The problem at this site was how to cover a largely greasy helical face while also accommodating the charged side chains around its rim. The target was a bacterial PD(D/E)XK endonuclease domain-containing protein, and the binder a helical miniprotein of 67 residues.

Target sequence: MPGSNYVGKAGHLAVMSELALRGYNVAMPEIDIGDDVFVVNDATGAMWRVQVKTSRARRQKSSYRYQFRARLSSITTAQTPGLHFVFVMRAAERWRYAVIDRSVLNNYRTANNIGTLSGGYLQLPMTLHDDGRLVASRLDLTHHLEDWARWQVL

Starting binder: DDDDDDSPKFRGVRKQLKKILSDPKVRKFQERKAKKQGMSVNDALKTKKGMLELIKIYEELADKEEQ

Predicted starting complex, target first:
Amino acid sequence: MPGSNYVGKAGHLAVMSELALRGYNVAMPEIDIGDDVFVVNDATGAMWRVQVKTSRARRQKSSYRYQFRARLSSITTAQTPGLHFVFVMRAAERWRYAVIDRSVLNNYRTANNIGTLSGGYLQLPMTLHDDGRLVASRLDLTHHLEDWARWQVL
Amino acid sequence: DDDDDDSPKFRGVRKQLKKILSDPKVRKFQERKAKKQGMSVNDALKTKKGMLELIKIYEELADKEEQ
């Protein structure tokens, strides 16, 4: 359990700093029921929830492999304000981020069979190829990489 | 320092950093690494640049603990 404490907190801090650098107001909920960060766009007043999932790389011949899991109930339950997942991919001295709306992830699950259900969690391996492609369960997720701009219009 | 060194947007980052630094093992590691870079942890917490550096140091700790 000590290892998950450090790695998860590091990813959480990394995401908070990325959002603060982009001018968002970030807050941590006092009640820890799965939402790691609340984000407010002070210019528009829009607010949304964020869950951060962090994975360390396993190096392969031409790619990095990551393993994520997310509680199925978080993926299937619509909330107001809405939920986004940020999947944080740690490799050497680099962070990569996949920014995925809950409803989009749920659609990948139901329509495209992304991941594997086990014990109430979606097990979600992702492969980041050296050529820049992000793939999970044969789905091309590259357009989710560093997709922070999606939040500027919320 | 620039105008963003004490930015309100980084108050959440600072709060979270202070929380992890309450662990003596984390604090000791952070102080040792920060000293090698010519800064104290308390001074680093005052600026955006310093906090980003503390985050990098915490990432190193996380990498070591997984070995």

Every structure and binding outcome here was computed, and none was measured. Each mutant was built on the incumbent, the best design up to that point, and compared with it.

## Mutant 1: V13L

V13L, in helix 1, was predicted to bind worse. The binder's valine had rested against target Met16, whereas leucine met target Leu13 and Ser17. The binder also lost the contact between its Leu52 and target Leu21, so the larger side chain may have disturbed the fit.

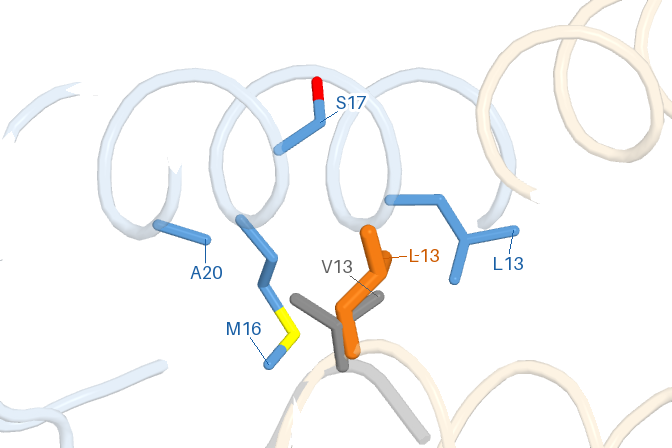
V13L beside target Leu13, Met16 and Ser17, with the old side chain gray, the new one orange and target residues blue. Throughout, dashed lines are the polar contacts of just the one model drawn; the description keeps to bonds found in a majority of the models.

## Mutant 2: F10I/V13I

With F10I/V13I, both in helix 1, computed binding went down sharply. No reliable complex emerged. The original phenylalanine had covered target Ala20 and Leu21, and the valine target Met16. Isoleucine kept the hydrophobicity, so shape was the likelier problem, at either position or both.

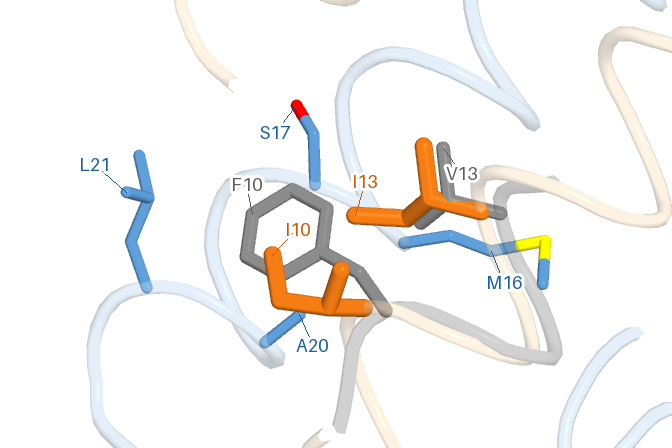
F10I/V13I laid onto the incumbent's pose, near target Met16, Ala20 and Leu21.

## Mutant 3: E59D

E59D, in helix 4, ranked lower. Like glutamate, aspartate formed a salt bridge with target Arg90 and a hydrogen bond to target Trp95, and it added a backbone hydrogen bond to that arginine. The contacts did not explain the decline.

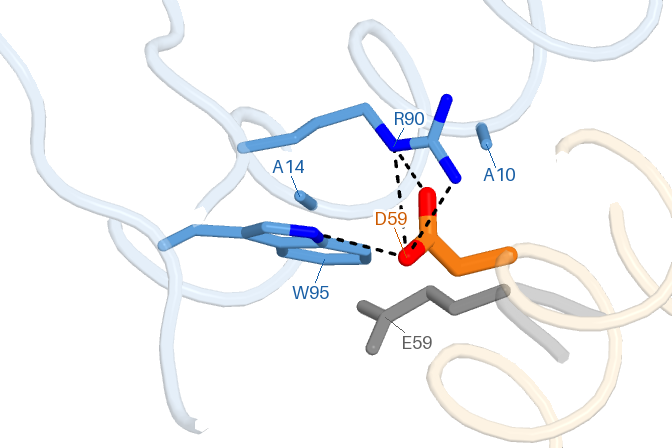
E59D with target Arg90 and Trp95.

## Mutant 4: K9M/L17G

The helix 1 pair K9M/L17G underperformed badly in silico. Its placement on the target was uncertain. Methionine could not replace the lysine's salt bridge to target Asp42, and glycine, a poor helix former, removed the side chain touching target Leu13. Either loss could have been responsible.

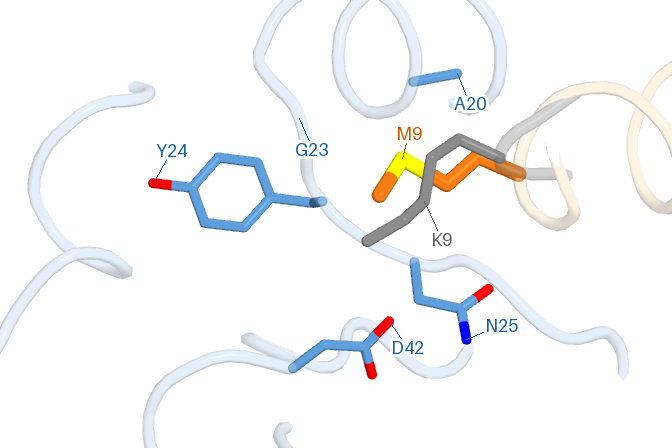
K9M near target Gly23, Asn25 and Asp42.

## Mutant 5: Q16L/L61F

Q16L/L61F, in helices 1 and 4 respectively, was predicted to bind far better and became the incumbent. Leucine kept the glutamine's contacts with target Leu13, Met16 and Met28 and added His12, plausibly suiting this greasy patch better than an amide. Phenylalanine offered target Tyr6 an aromatic partner in place of leucine, and binder Tyr58 gained a hydrogen bond to that residue's backbone. Neither substitution was tested alone.

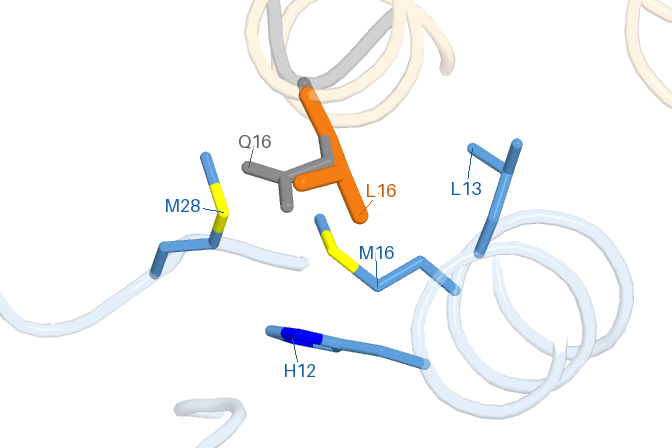
Q16L among target His12, Leu13, Met16 and Met28.

## Mutant 6: A62S

Predicted binding was reduced by A62S in helix 4. Alanine had nestled against target Tyr6 and Val7. Serine hydrogen-bonded to target Arg90 but let go of Val7, and binder Tyr58 lost its hydrogen bond. A small nonpolar side chain apparently fitted better.

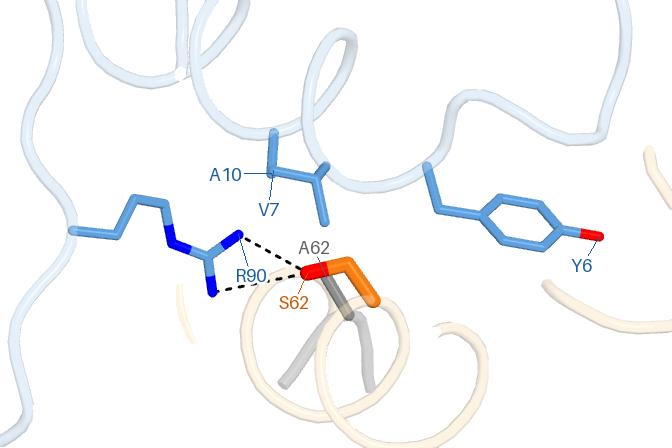
A62S beside target Tyr6, Val7 and Arg90.

## Mutant 7: Y58F

Y58F, in helix 4, ranked higher and was carried forward. The ring still lay across target Tyr6, Lys9, Ala10 and Leu13, giving up only the hydrogen bond to the Tyr6 backbone. Meanwhile, binder Asp23 gained a hydrogen bond to target Tyr6, and the backbone of binder Ala62 one to target Arg56. Shedding the hydroxyl may have let the interface settle more comfortably.

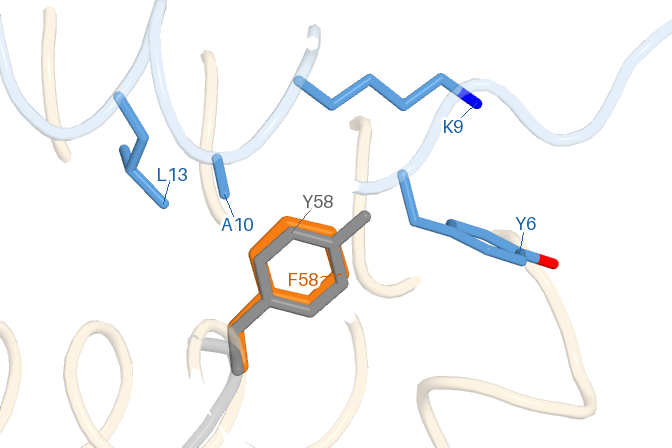
Y58F against target Tyr6, Lys9, Ala10 and Leu13.

## Mutant 8: K56E

Computed binding went down with K56E in helix 4. Neither side chain touched the target consistently, but binder Glu59 lost its hydrogen bond to target Trp95. The charge reversal may have acted indirectly through that nearby glutamate.

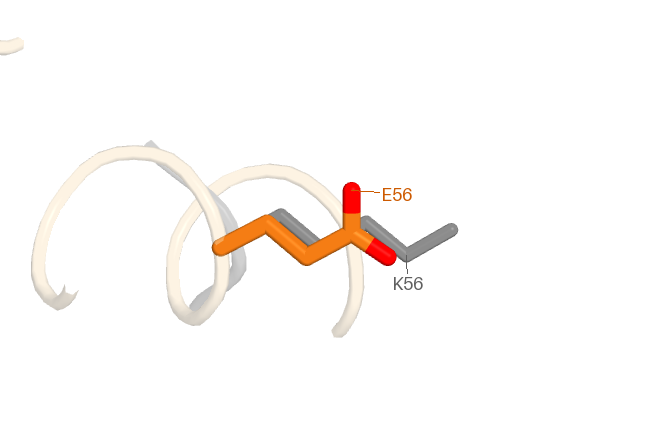
K56E, with no target residue close enough to draw.

## Mutant 9: E31A/K56E

E31A/K56E, in helices 2 and 4, ranked far lower. Neither position held a steady target contact before or after, yet the binder's hydrogen bonds from Glu59 to target Trp95 and from Ala62 to target Arg56 disappeared. The drop exceeded that of K56E alone, suggesting an added, indirect cost from E31A.

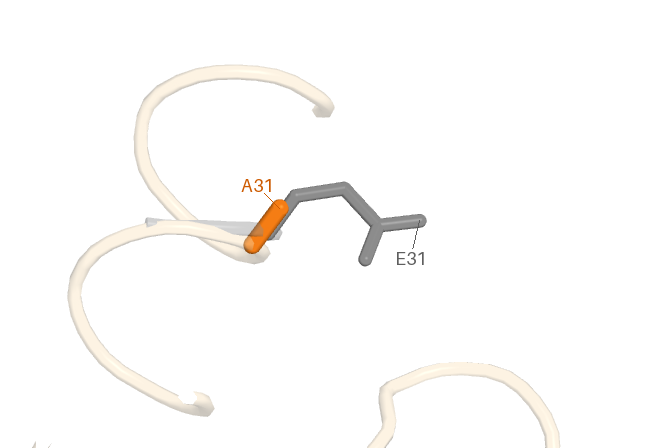
E31A, with no target residue close enough to draw.

## Mutant 10: L16Y/E59D

L16Y/E59D, in helices 1 and 4, underperformed in silico. Tyrosine retained the leucine's partners and hydrogen-bonded to target His12, while aspartate traded the hydrogen bond to target Trp95 for a salt bridge and backbone hydrogen bond with target Arg90. E59D had already been unfavorable alone, leaving the tyrosine's effect unclear.

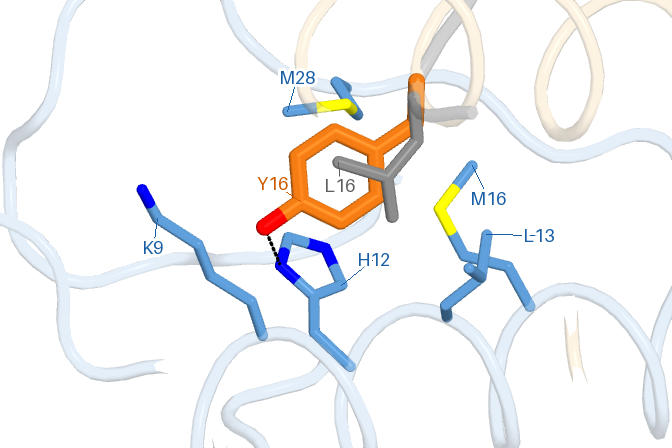
L16Y with target His12, Leu13, Met16 and Met28.

## Mutant 11: I55V

I55V, in helix 4, was predicted to bind worse. Valine still touched target Leu13, but binder Val13 lost target Ser17 and binder Ala62 lost its bond to target Arg56. Removing a methylene may have loosened the packing.

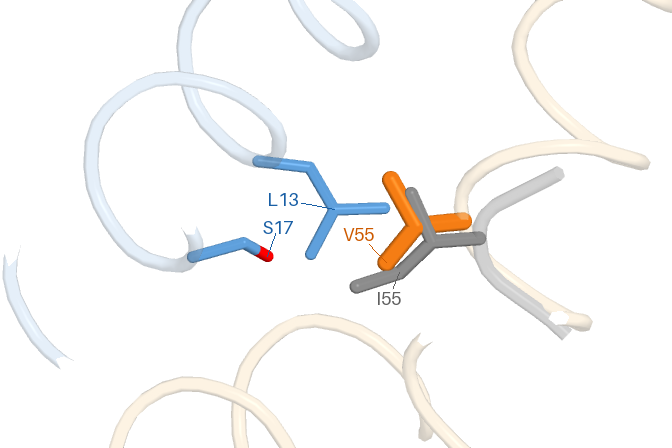
I55V near target Leu13 and Ser17.

## Mutant 12: K9R/I55V

K9R/I55V, in helices 1 and 4, ranked lower. Arginine preserved the lysine's salt bridge to target Asp42 and hydrogen bond to the target Gly23 backbone, but no longer touched Asn25. Valine again met target Leu13, and that substitution alone could have accounted for the decline.

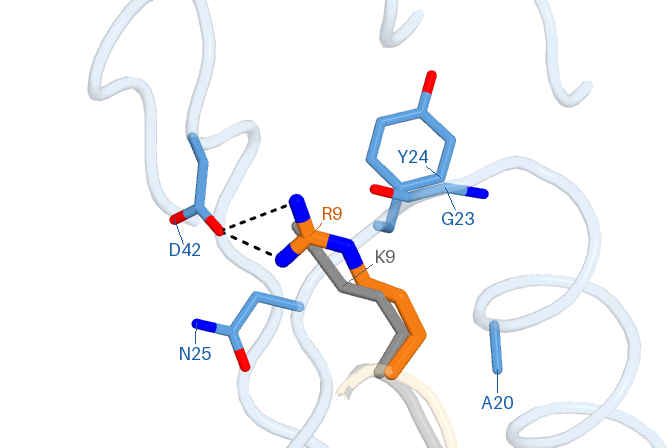
K9R near target Gly23, Asn25 and Asp42.

## Mutant 13: K15L/L52E

Predicted binding was greatly reduced by K15L/L52E, in helices 1 and 4. The lysine had paired with target Glu30 and leaned on Met28, while the leucine had covered target Leu21. Neither replacement engaged the target steadily, probably because a greasy side chain now faced an acid and an acid faced a greasy one.

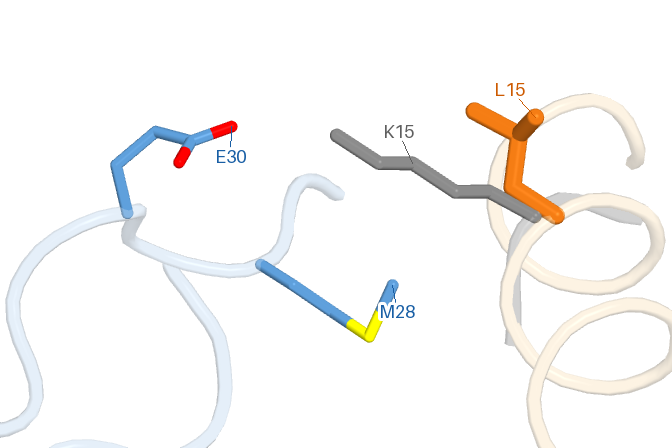
K15L near target Met28 and Glu30.

## Mutant 14: I55Y/F58Q

I55Y/F58Q, both in helix 4, was predicted to bind much worse. The model found no dependable binding mode. Both original side chains had touched target Leu13. Tyrosine may have crowded it, and glutamine removed the ring spanning target Tyr6 to Leu13, but the effects could not be separated.

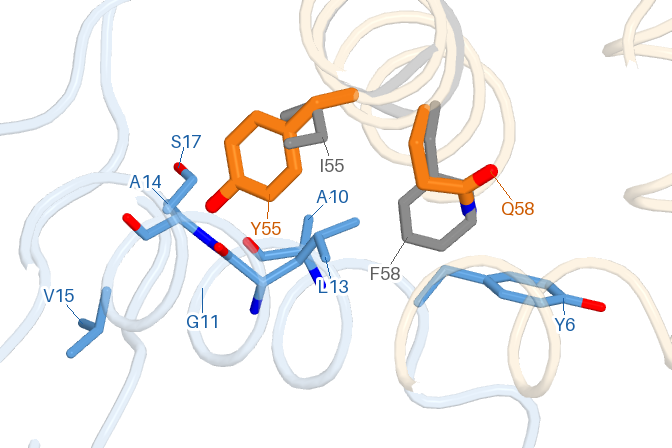
I55Y/F58Q laid onto the incumbent's pose, near target Tyr6, Ala10 and Leu13.

## Mutant 15: E59D

E59D, now in the current incumbent's helix 4, underperformed in silico. Aspartate still touched target Trp95 but exchanged the hydrogen bond to it for a backbone bond to target Arg90. The longer glutamate seemed preferable, although this lost bond could not explain the first E59D result.

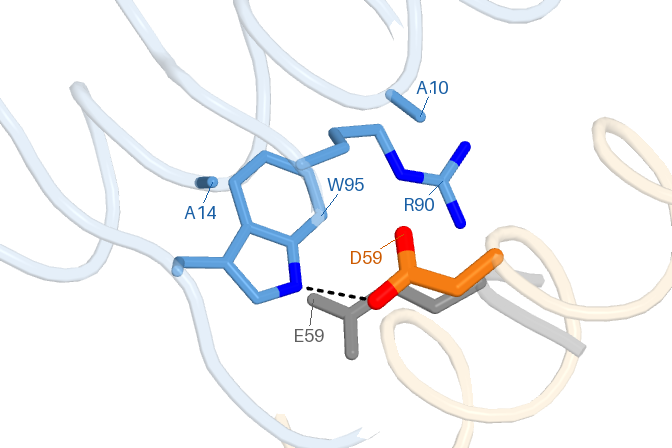
E59D with target Arg90 and Trp95.

## Mutant 16: K64L

K64L, in helix 4, left predicted binding essentially unchanged and was not kept. Neither side chain made a lasting target contact, so the added hydrophobicity presumably had nothing to bury against.

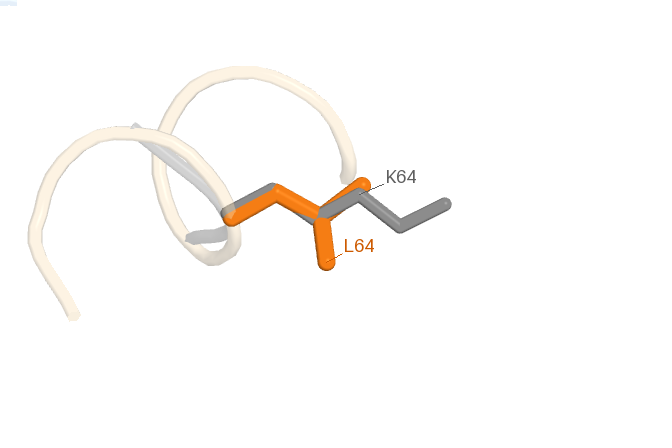
K64L, with no target residue close enough to draw.

## Mutant 17: G12D

With G12D in helix 1, computed binding went down steeply. Glycine had only grazed target Met16, Val26 and Met28. Aspartate touched target Ala27 and hydrogen-bonded to the Met28 backbone, but binder Ala62 and Asp63 lost their polar links to target Arg56. Forcing a carboxylate into this tight, greasy spot probably shifted the binder.

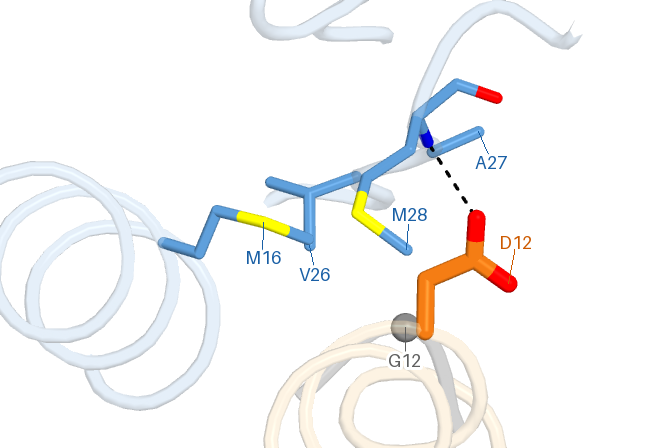
G12D beside target Met16, Val26, Ala27 and Met28.

## Mutant 18: L17V/I20M

The helix 1 pair L17V/I20M ranked much lower. Both original residues had pressed on target Leu13. Valine scarcely reached it, while methionine kept it but lost the isoleucine's contact with target Lys9. Binder Lys15 also lost its salt bridge to target Glu30, suggesting that the helix sat less snugly.

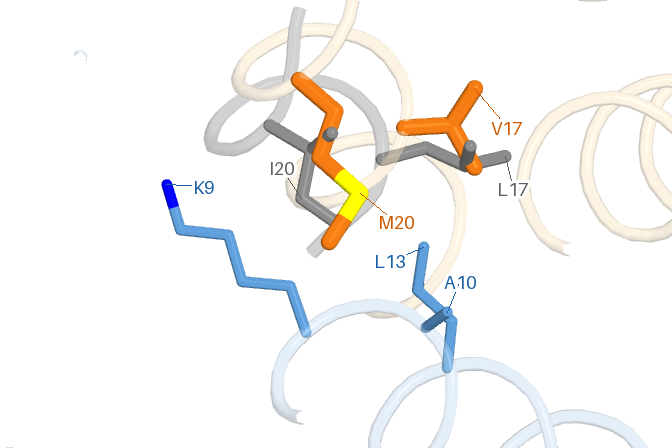
L17V/I20M near target Lys9, Ala10 and Leu13.

## Mutant 19: F58L/D63G

F58L/D63G, both in helix 4, underperformed heavily in silico. Leucine retained only target Ala10 from the phenylalanine's broad footprint, and glycine gave up the aspartate's salt bridges to target Arg56 and Arg90. Both the lost packing and the lost charge may have contributed.

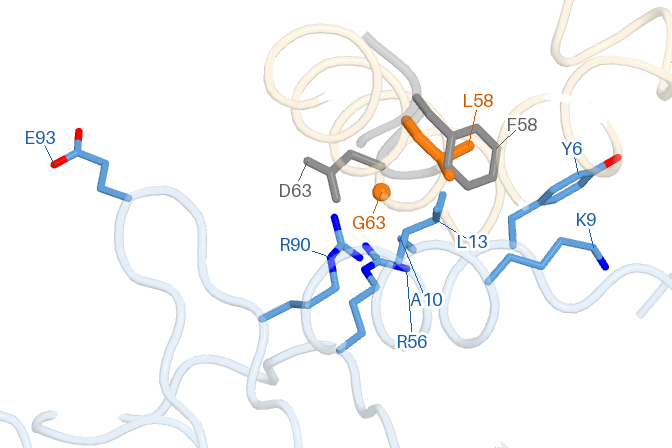
F58L/D63G near target Tyr6, Ala10, Leu13, Arg56 and Arg90.

## The best design

The best design was mutant 7, carrying Q16L/Y58F/L61F, which was predicted to bind far better than the start through a confidently modelled interface.

Final binder: DDDDDDSPKFRGVRKLLKKILSDPKVRKFQERKAKKQGMSVNDALKTKKGMLELIKIFEEFADKEEQ

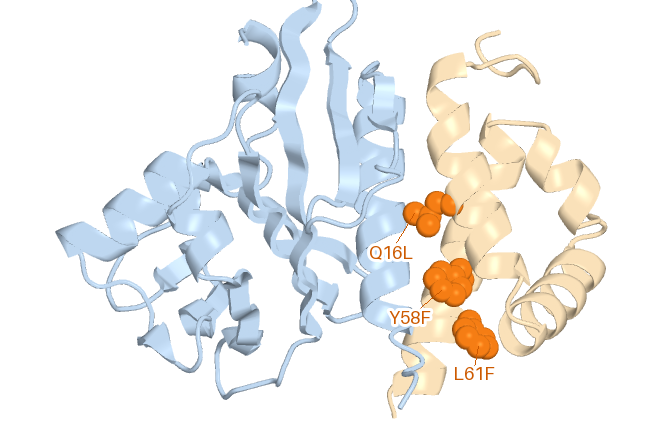
The final complex, with the target pale blue, the binder pale orange and the side chains that differ from the start as orange spheres.

## What the target wanted

The predictions favored a closely fitted hydrophobic center on binder helices 1 and 4. Binder Phe58 covered the target helix from Tyr6 to Leu13, with binder Leu17, Ile20 and Ile55 also gathered around target Leu13. The binder's Leu16 and Phe61, supported only as a pair, met target Met16 and Tyr6 respectively, and its Phe10 and Leu52 covered target Leu21. Small residues were preferred at the binder's tight spots: Gly12, Val13 and Ala62.

At the rim, the favored design matched binder Lys9 to target Asp42, binder Lys15 to target Glu30, and binder Asp63 to target Arg56 and Arg90, with binder Glu59 reaching target Trp95. Evidence for those salt bridges came only from double mutants.

The predictions argued against trimming the hydrophobic center, shortening binder Glu59, or putting polar groups into tight spots, even where they made a new hydrogen bond. They also cautioned against treating noncontacting charges such as binder Glu31 and Lys56 as free to change.